A tyrosine on one helix of the BDI-0842-like domain-containing protein from Bacteroidales sat at the centre of this site, between a hydrophobic patch and a pair of glutamates. The binder was a nanobody.

Target sequence: MKKILLIILAISLFGCGGNKPSQEQKDKADRYVQSLVDADIGIYKGELTDANFLILAVDAYSGANFDAYARTYLEEAQGKGLEIKGVYIVDIKNCQFGDGWVSGDRIGKAFK

Starting nanobody: EVQLVESGGGLVQAGGFLRLSCELRGSTDGAYTVAWFRQAPGKEREFVAGMLLNTKYAEFVKGRFTISRDNAKSTVYLQMSSLKPEDTAIYFCARIDSPRFSYSPSAYPYWGRGTQVTVSS

Nothing was measured in a lab: the structures were predicted, and each effect was judged from the computed interface.

At the start, that tyrosine, target Tyr69, met Ala31 and Tyr32 of the binder's CDR1 and Leu52 and Leu53 of CDR2. Leu53 also lay against target Gly42, Ile43, Phe66 and Tyr73, and made a main-chain hydrogen bond with target Ile41. Binder Asn54 and Lys56 held target Asp40. In CDR3, Pro99 rested on the tyrosine's helix, and Arg100 reached target Ser35 and Glu76. Each design was made from the best nanobody so far, the template.

The first design, Y32F/P109D, scored below the start. Binder Tyr32 had made a backbone hydrogen bond with target Tyr69, whereas phenylalanine kept no lasting contact. Binder position 109 stayed off the target either way. That pointed to Y32F as the likelier cause, though the pair could not establish it.

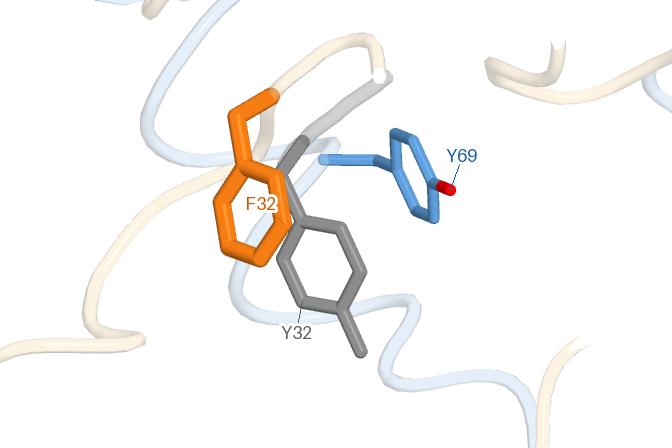
Y32F beside target Tyr69, with the old side chain in gray, the new one in orange and the target in blue. Dashes in these pictures mark polar contacts in a single prediction; the description keeps to bonds found in a majority of the models.

L52R/S98E came out behind in the prediction. Binder Leu52 had lain against target Ile41 and Tyr69. Arginine kept Tyr69 and found hydrogen bonds to target Tyr61 and Tyr73, but left Ile41, while Glu98 lost the serine's faint touch on target Thr72. Polar bonds may have been poor payment for a hydrophobic contact, since a charged group must shed water to make them.

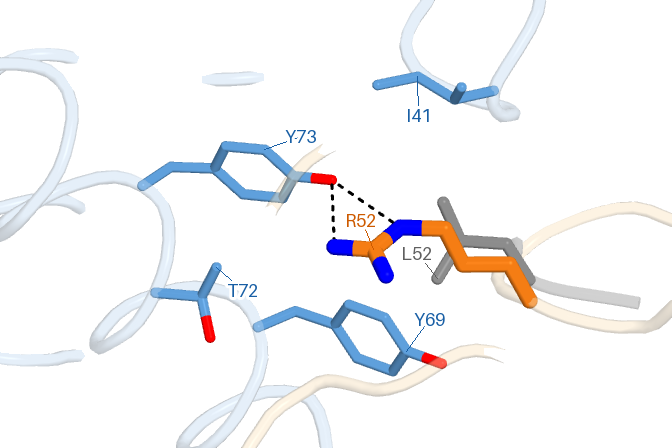
L52R among target Ile41, Tyr69, Thr72 and Tyr73.

D29S/G30D scored about level with the template and was not kept. Binder position 29 grazed target Ala68 as before. Asp30 hydrogen-bonded to target Asn65, where glycine had only brushed Ala68, and binder Arg69 gained a bond to target Tyr69. The added bonds brought no net advantage.

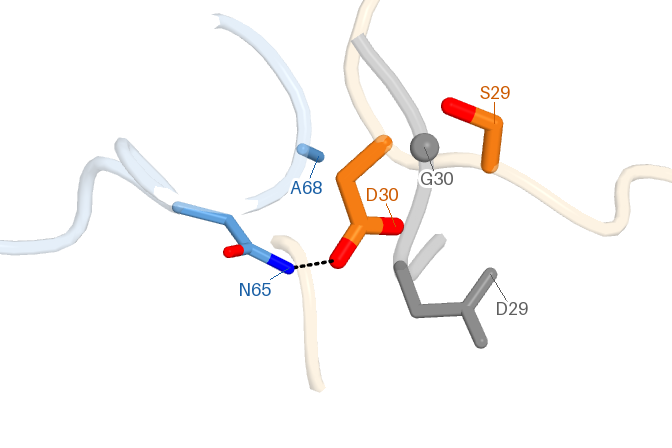
G30D and D29S near target Asn65 and Ala68.

G30Y came out ahead and became the template. In place of the glycine's glancing contact, the tyrosine lay along target Arg71, Thr72 and Glu75 and hydrogen-bonded to Glu75. As a lone substitution it earned the credit, probably by covering a stretch of helix that a residue without a side chain could not reach.

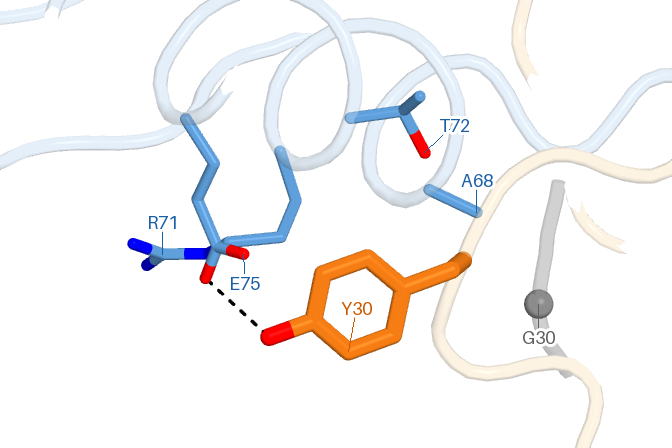
G30Y with target Ala68, Arg71, Thr72 and Glu75.

K56L scored far below the new template. Binder Lys56 had made a salt bridge with target Asp40 and a hydrogen bond to its backbone. Leucine can do neither and hardly reached the aspartate. The main-chain bond between binder Leu53 and target Ile41 also disappeared. This acidic spot on the target's loop seemed to need a positively charged hydrogen-bond donor.

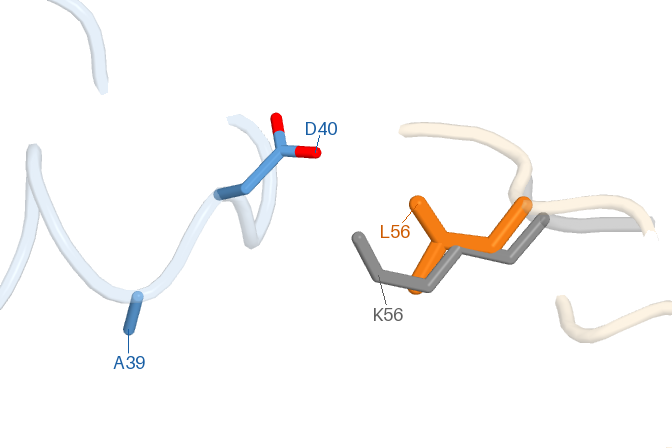
K56L next to target Ala39 and Asp40.

I96Y/P109D scored above the template, and both substitutions were carried forward. Neither CDR3 position held a lasting contact with the target before or after. Elsewhere, binder Arg100 gained a bond to the backbone of target Ser35, while binder Leu53 lost its main-chain bond to target Ile41. The contacts did not explain the gain, although an effect on the shape of CDR3 was possible.

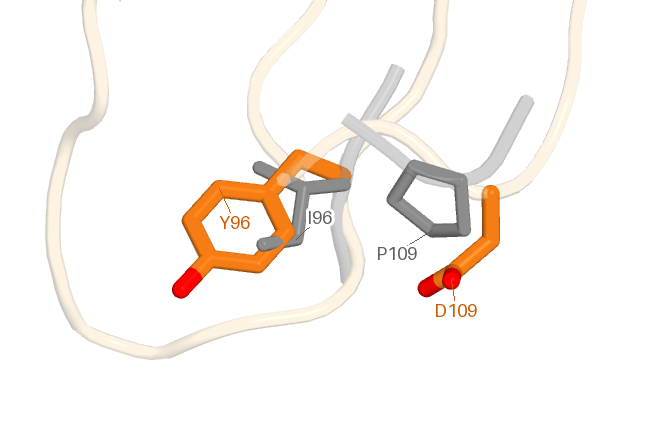
I96Y and P109D, with no target residue near enough to be drawn.

With D29H/P99Y, the design came out behind. His29 made a backbone hydrogen bond with target Arg71, which the aspartate had only grazed. Tyr99 covered target Thr72, Tyr73 and Glu76 as proline had, trading a backbone bond with Tyr73 for a bond to Glu76. Despite some new contacts elsewhere, binder Arg100 let go of target Ser35, and binder Ala31 lost a main-chain bond with target Ala68. Proline's rigid ring may have helped to aim the neighbouring arginine.

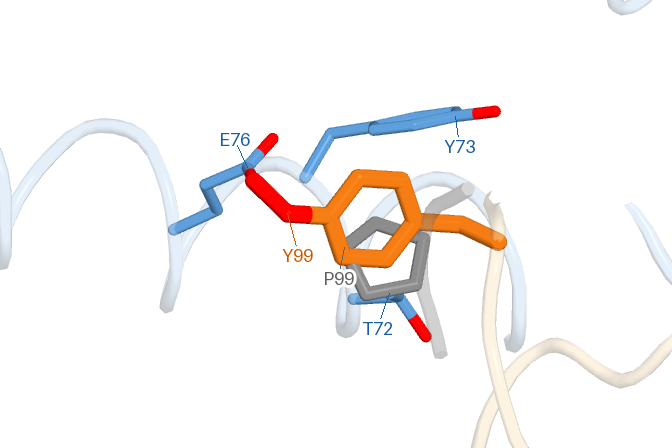
P99Y against target Thr72, Tyr73 and Glu76.

L53G/R100I fell far behind in the prediction, and the nanobody could no longer be placed reliably on the target. Binder Leu53 had filled the patch formed by target Gly42, Ile43, Val58, Phe66 and Tyr69, and binder Arg100 had linked target Ser35 and Glu76. A hydrophobic anchor and a charged one were removed together, so the damage could not be divided between them.

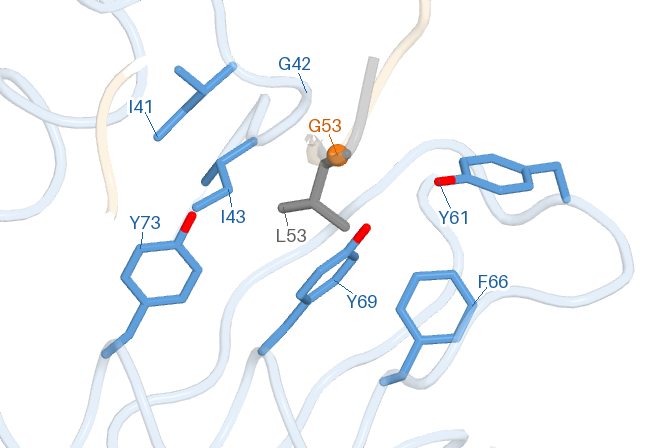
L53G amid target residues including Ile41, Ile43, Phe66 and Tyr69.

D29I/N54L scored far below the template. Leu54 still lay against target Ile41 and Gly42, but lacked the asparagine's hydrogen bond to the backbone of target Asp40. Ile29 gave up only faint contacts. Binder Leu52 also slipped off target Ile41, and binder Ala31 lost its bond with target Ala68. The missing amide at position 54 was the more plausible cause, since a backbone group needs a polar partner when it is covered.

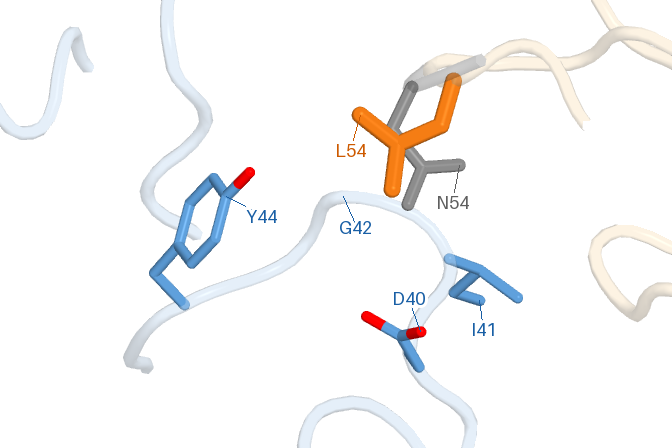
N54L beside target Asp40, Ile41, Gly42 and Tyr44.

Y30R/L52M came out ahead in the prediction and was kept as the template. Arg30 preserved the packing against target Arg71 and Glu75 and replaced the hydrogen bond to Glu75 with a salt bridge, despite the like charge of Arg71 nearby. Met52 stayed on target Ile41 but left Tyr69. Hydrogen bonds returned from binder Tyr32, Leu53 and Asn54 to target Tyr69, Ile41 and Asp40, respectively, while those to the backbones of target Ala68 and Ser35 were lost. The salt bridge, a better seating of CDR2 around flexible methionine, or both could have produced the gain.

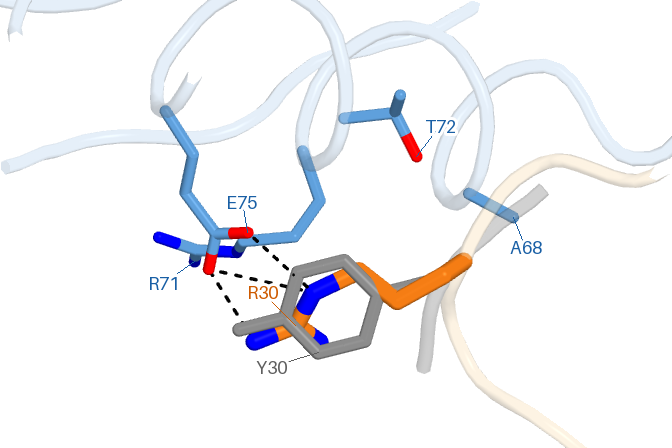
Y30R with target Ala68, Arg71, Thr72 and Glu75.

A31D/F101L scored far below this template and gave no trustworthy model of the complex. Binder Ala31 had fitted against target Tyr69 and Thr72, whereas binder Phe101 had only skimmed target Ile41. Forcing a carboxylate into the space of a methyl group looked the likelier problem, though the phenylalanine might have supported CDR3.

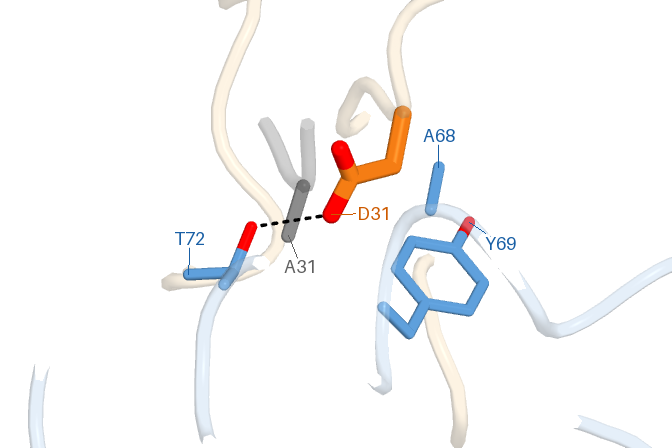
A31D facing target Ala68, Tyr69 and Thr72.

R30D/R100Y came out far behind. Asp30 merely grazed target Ala68, losing the salt bridge to target Glu75. Tyr100 lay against target Ala39, Ile41 and Glu76 and hydrogen-bonded to the glutamate, but the arginine's salt bridge and its bond to target Ser35 were gone. Aspartate at position 30 had been tolerated in place of glycine, so the drop probably reflected what the arginines had supplied: a positive partner for each glutamate.

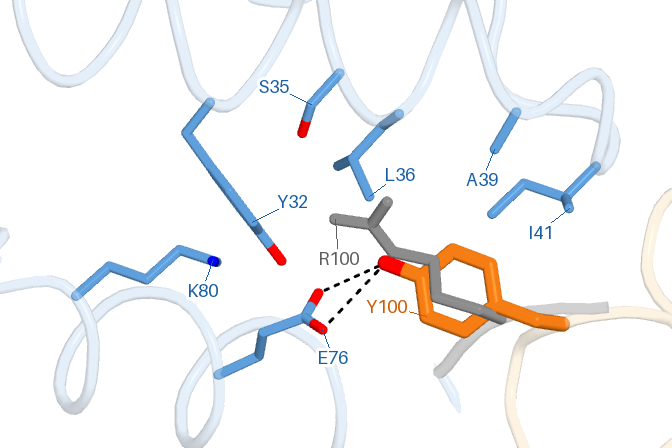
R100Y among target residues including Ser35, Ala39, Ile41 and Glu76.

The prediction put Y32F/L53Y far behind the template. This time Phe32 kept the backbone bond with target Tyr69, so that bond did not require the hydroxyl. Tyr53 retained the leucine's contacts and added packing on target Ile41 and Tyr73, while binder Arg30 lost its packing against target Arg71 and Glu75. The larger ring may have shifted how the nanobody sat.

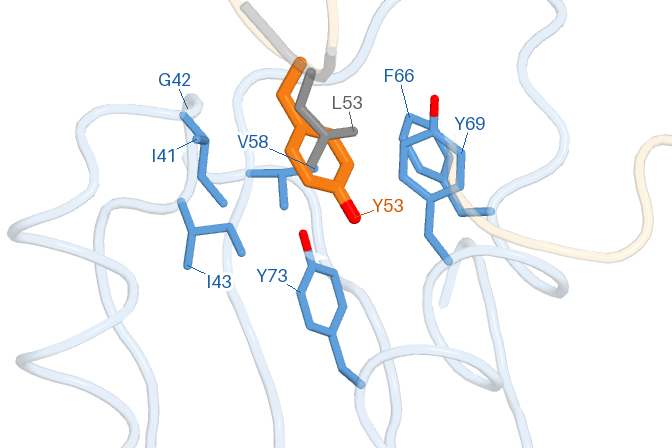
L53Y with target Ile41, Gly42, Ile43, Val58, Phe66, Tyr69 and Tyr73.

P99D/R100K scored far below the template. Asp99 stayed on target Thr72 and Tyr73, but lost the backbone bond with Tyr73 and brought a negative charge close to target Glu76. Lys100 kept the salt bridge to Glu76 without bonding to target Ser35, and the bonds regained by binder Tyr32, Leu53 and Asn54 vanished. Repulsion probably contributed, as may lysine's single amine, which spans two partners less easily than a guanidinium group.

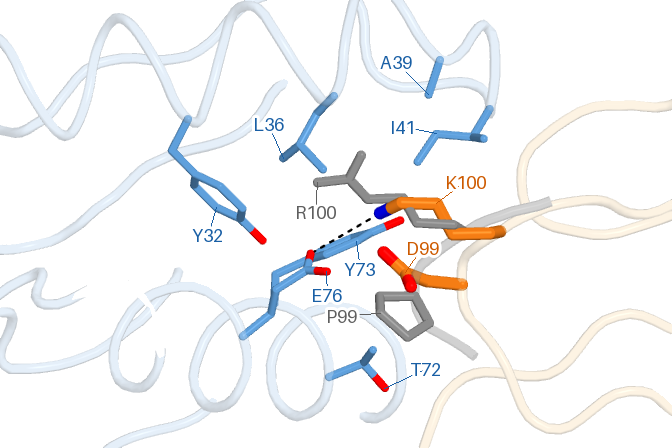
P99D and R100K near target residues including Thr72, Tyr73 and Glu76.

D29Y/M52Y came out behind. Tyr29 remained as marginal as the aspartate, grazing target Ala68 and Arg71. Tyr52 kept target Ile41, added Tyr69 and hydrogen-bonded to Tyr73, yet the same bonds from binder Tyr32, Leu53 and Asn54 were lost. Taken with the earlier arginine, this suggested that a large, polar-tipped side chain suited position 52 poorly.

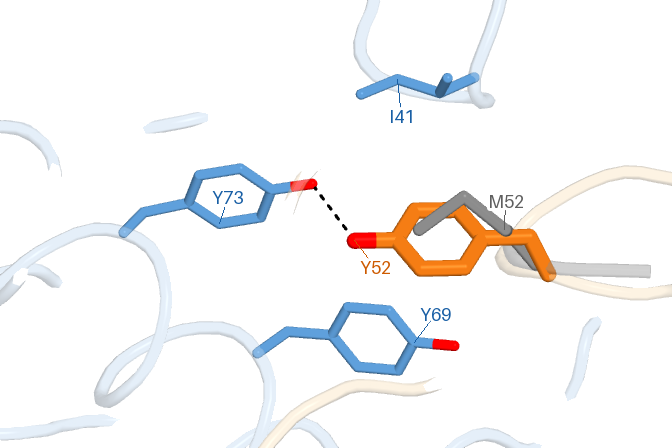
M52Y beside target Ile41, Tyr69 and Tyr73.

L53Y alone scored far below the template, so it needed no help from Y32F to do harm. Tyr53 again kept all the leucine's contacts and added packing on target Ile41 and Tyr73, which left the drop unexplained by contacts. Crowding, or burial of a hydroxyl in a hydrophobic patch, was a reasonable guess.

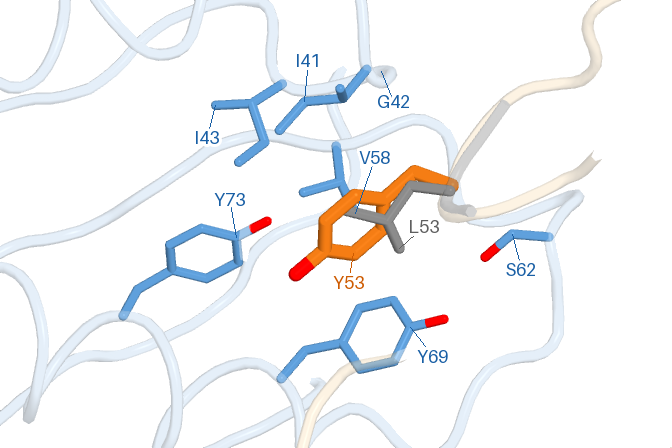
L53Y with target Ile41, Gly42, Ile43, Val58, Ser62, Tyr69 and Tyr73.

R100E/F101L came out far behind in the prediction. Glu100 abandoned target Ser35 and Glu76 and rested on target Ile41, while Leu101 lost the phenylalanine's light touch there. Reversing the charge opposite Glu76 was the natural suspect, although F101L appeared only in designs that dropped sharply and could have shared the blame.

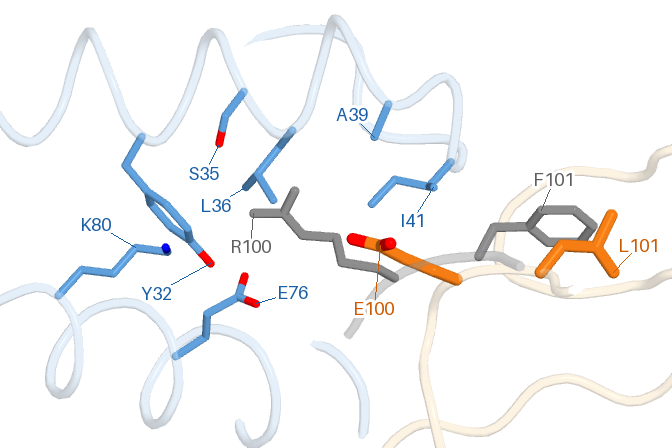
R100E and F101L among target residues including Ser35, Ile41, Glu76 and Lys80.

The best design overall was the template made by Y30R/L52M, which differed from the start by G30R/L52M/I96Y/P109D. It scored far above the starting nanobody, and its interface was predicted with confidence.

Final nanobody: EVQLVESGGGLVQAGGFLRLSCELRGSTDRAYTVAWFRQAPGKEREFVAGMMLNTKYAEFVKGRFTISRDNAKSTVYLQMSSLKPEDTAIYFCARYDSPRFSYSPSAYDYWGRGTQVTVSS

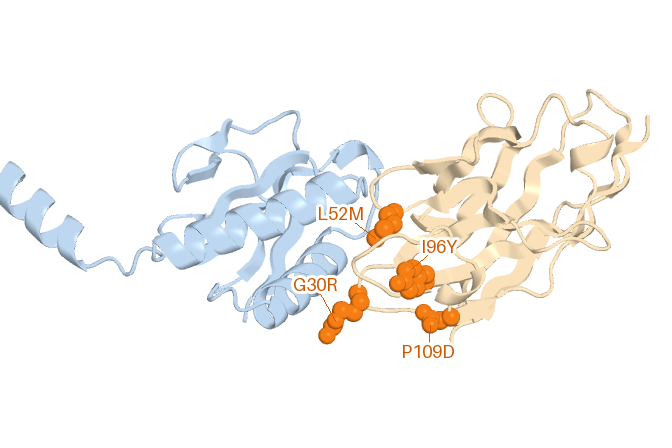
The whole final complex, with the target in pale blue, the binder in pale orange and the side chains changed from the start as orange spheres.

The predictions favored a binder with a compact hydrophobic centre and positive charges around it. At the centre they preferred leucine at binder position 53, against target Ile43, Val58, Phe66 and Tyr69, with methionine or leucine at 52 on target Ile41. Around it, each acidic target residue had a partner: binder Lys56 and Asn54 for Asp40, binder Arg100 for Glu76 along with Ser35, and arginine or tyrosine at binder position 30 for Glu75. Binder Ala31, Tyr32 and Pro99 were best left along the helix, and Tyr96 with Asp109 was favored as a pair without steady target contact.

The clearest things to avoid, each tested alone, were tyrosine at binder position 53 and leucine at 56. Paired substitutions also argued against acids at 31, 99 or 100, any tested replacement of Arg100, a hydrophobic residue at 54, and bulky polar side chains at 52. Extra contacts alone did not improve predicted binding, which appeared to depend more on matching the size and charge of each side chain to its part of the site.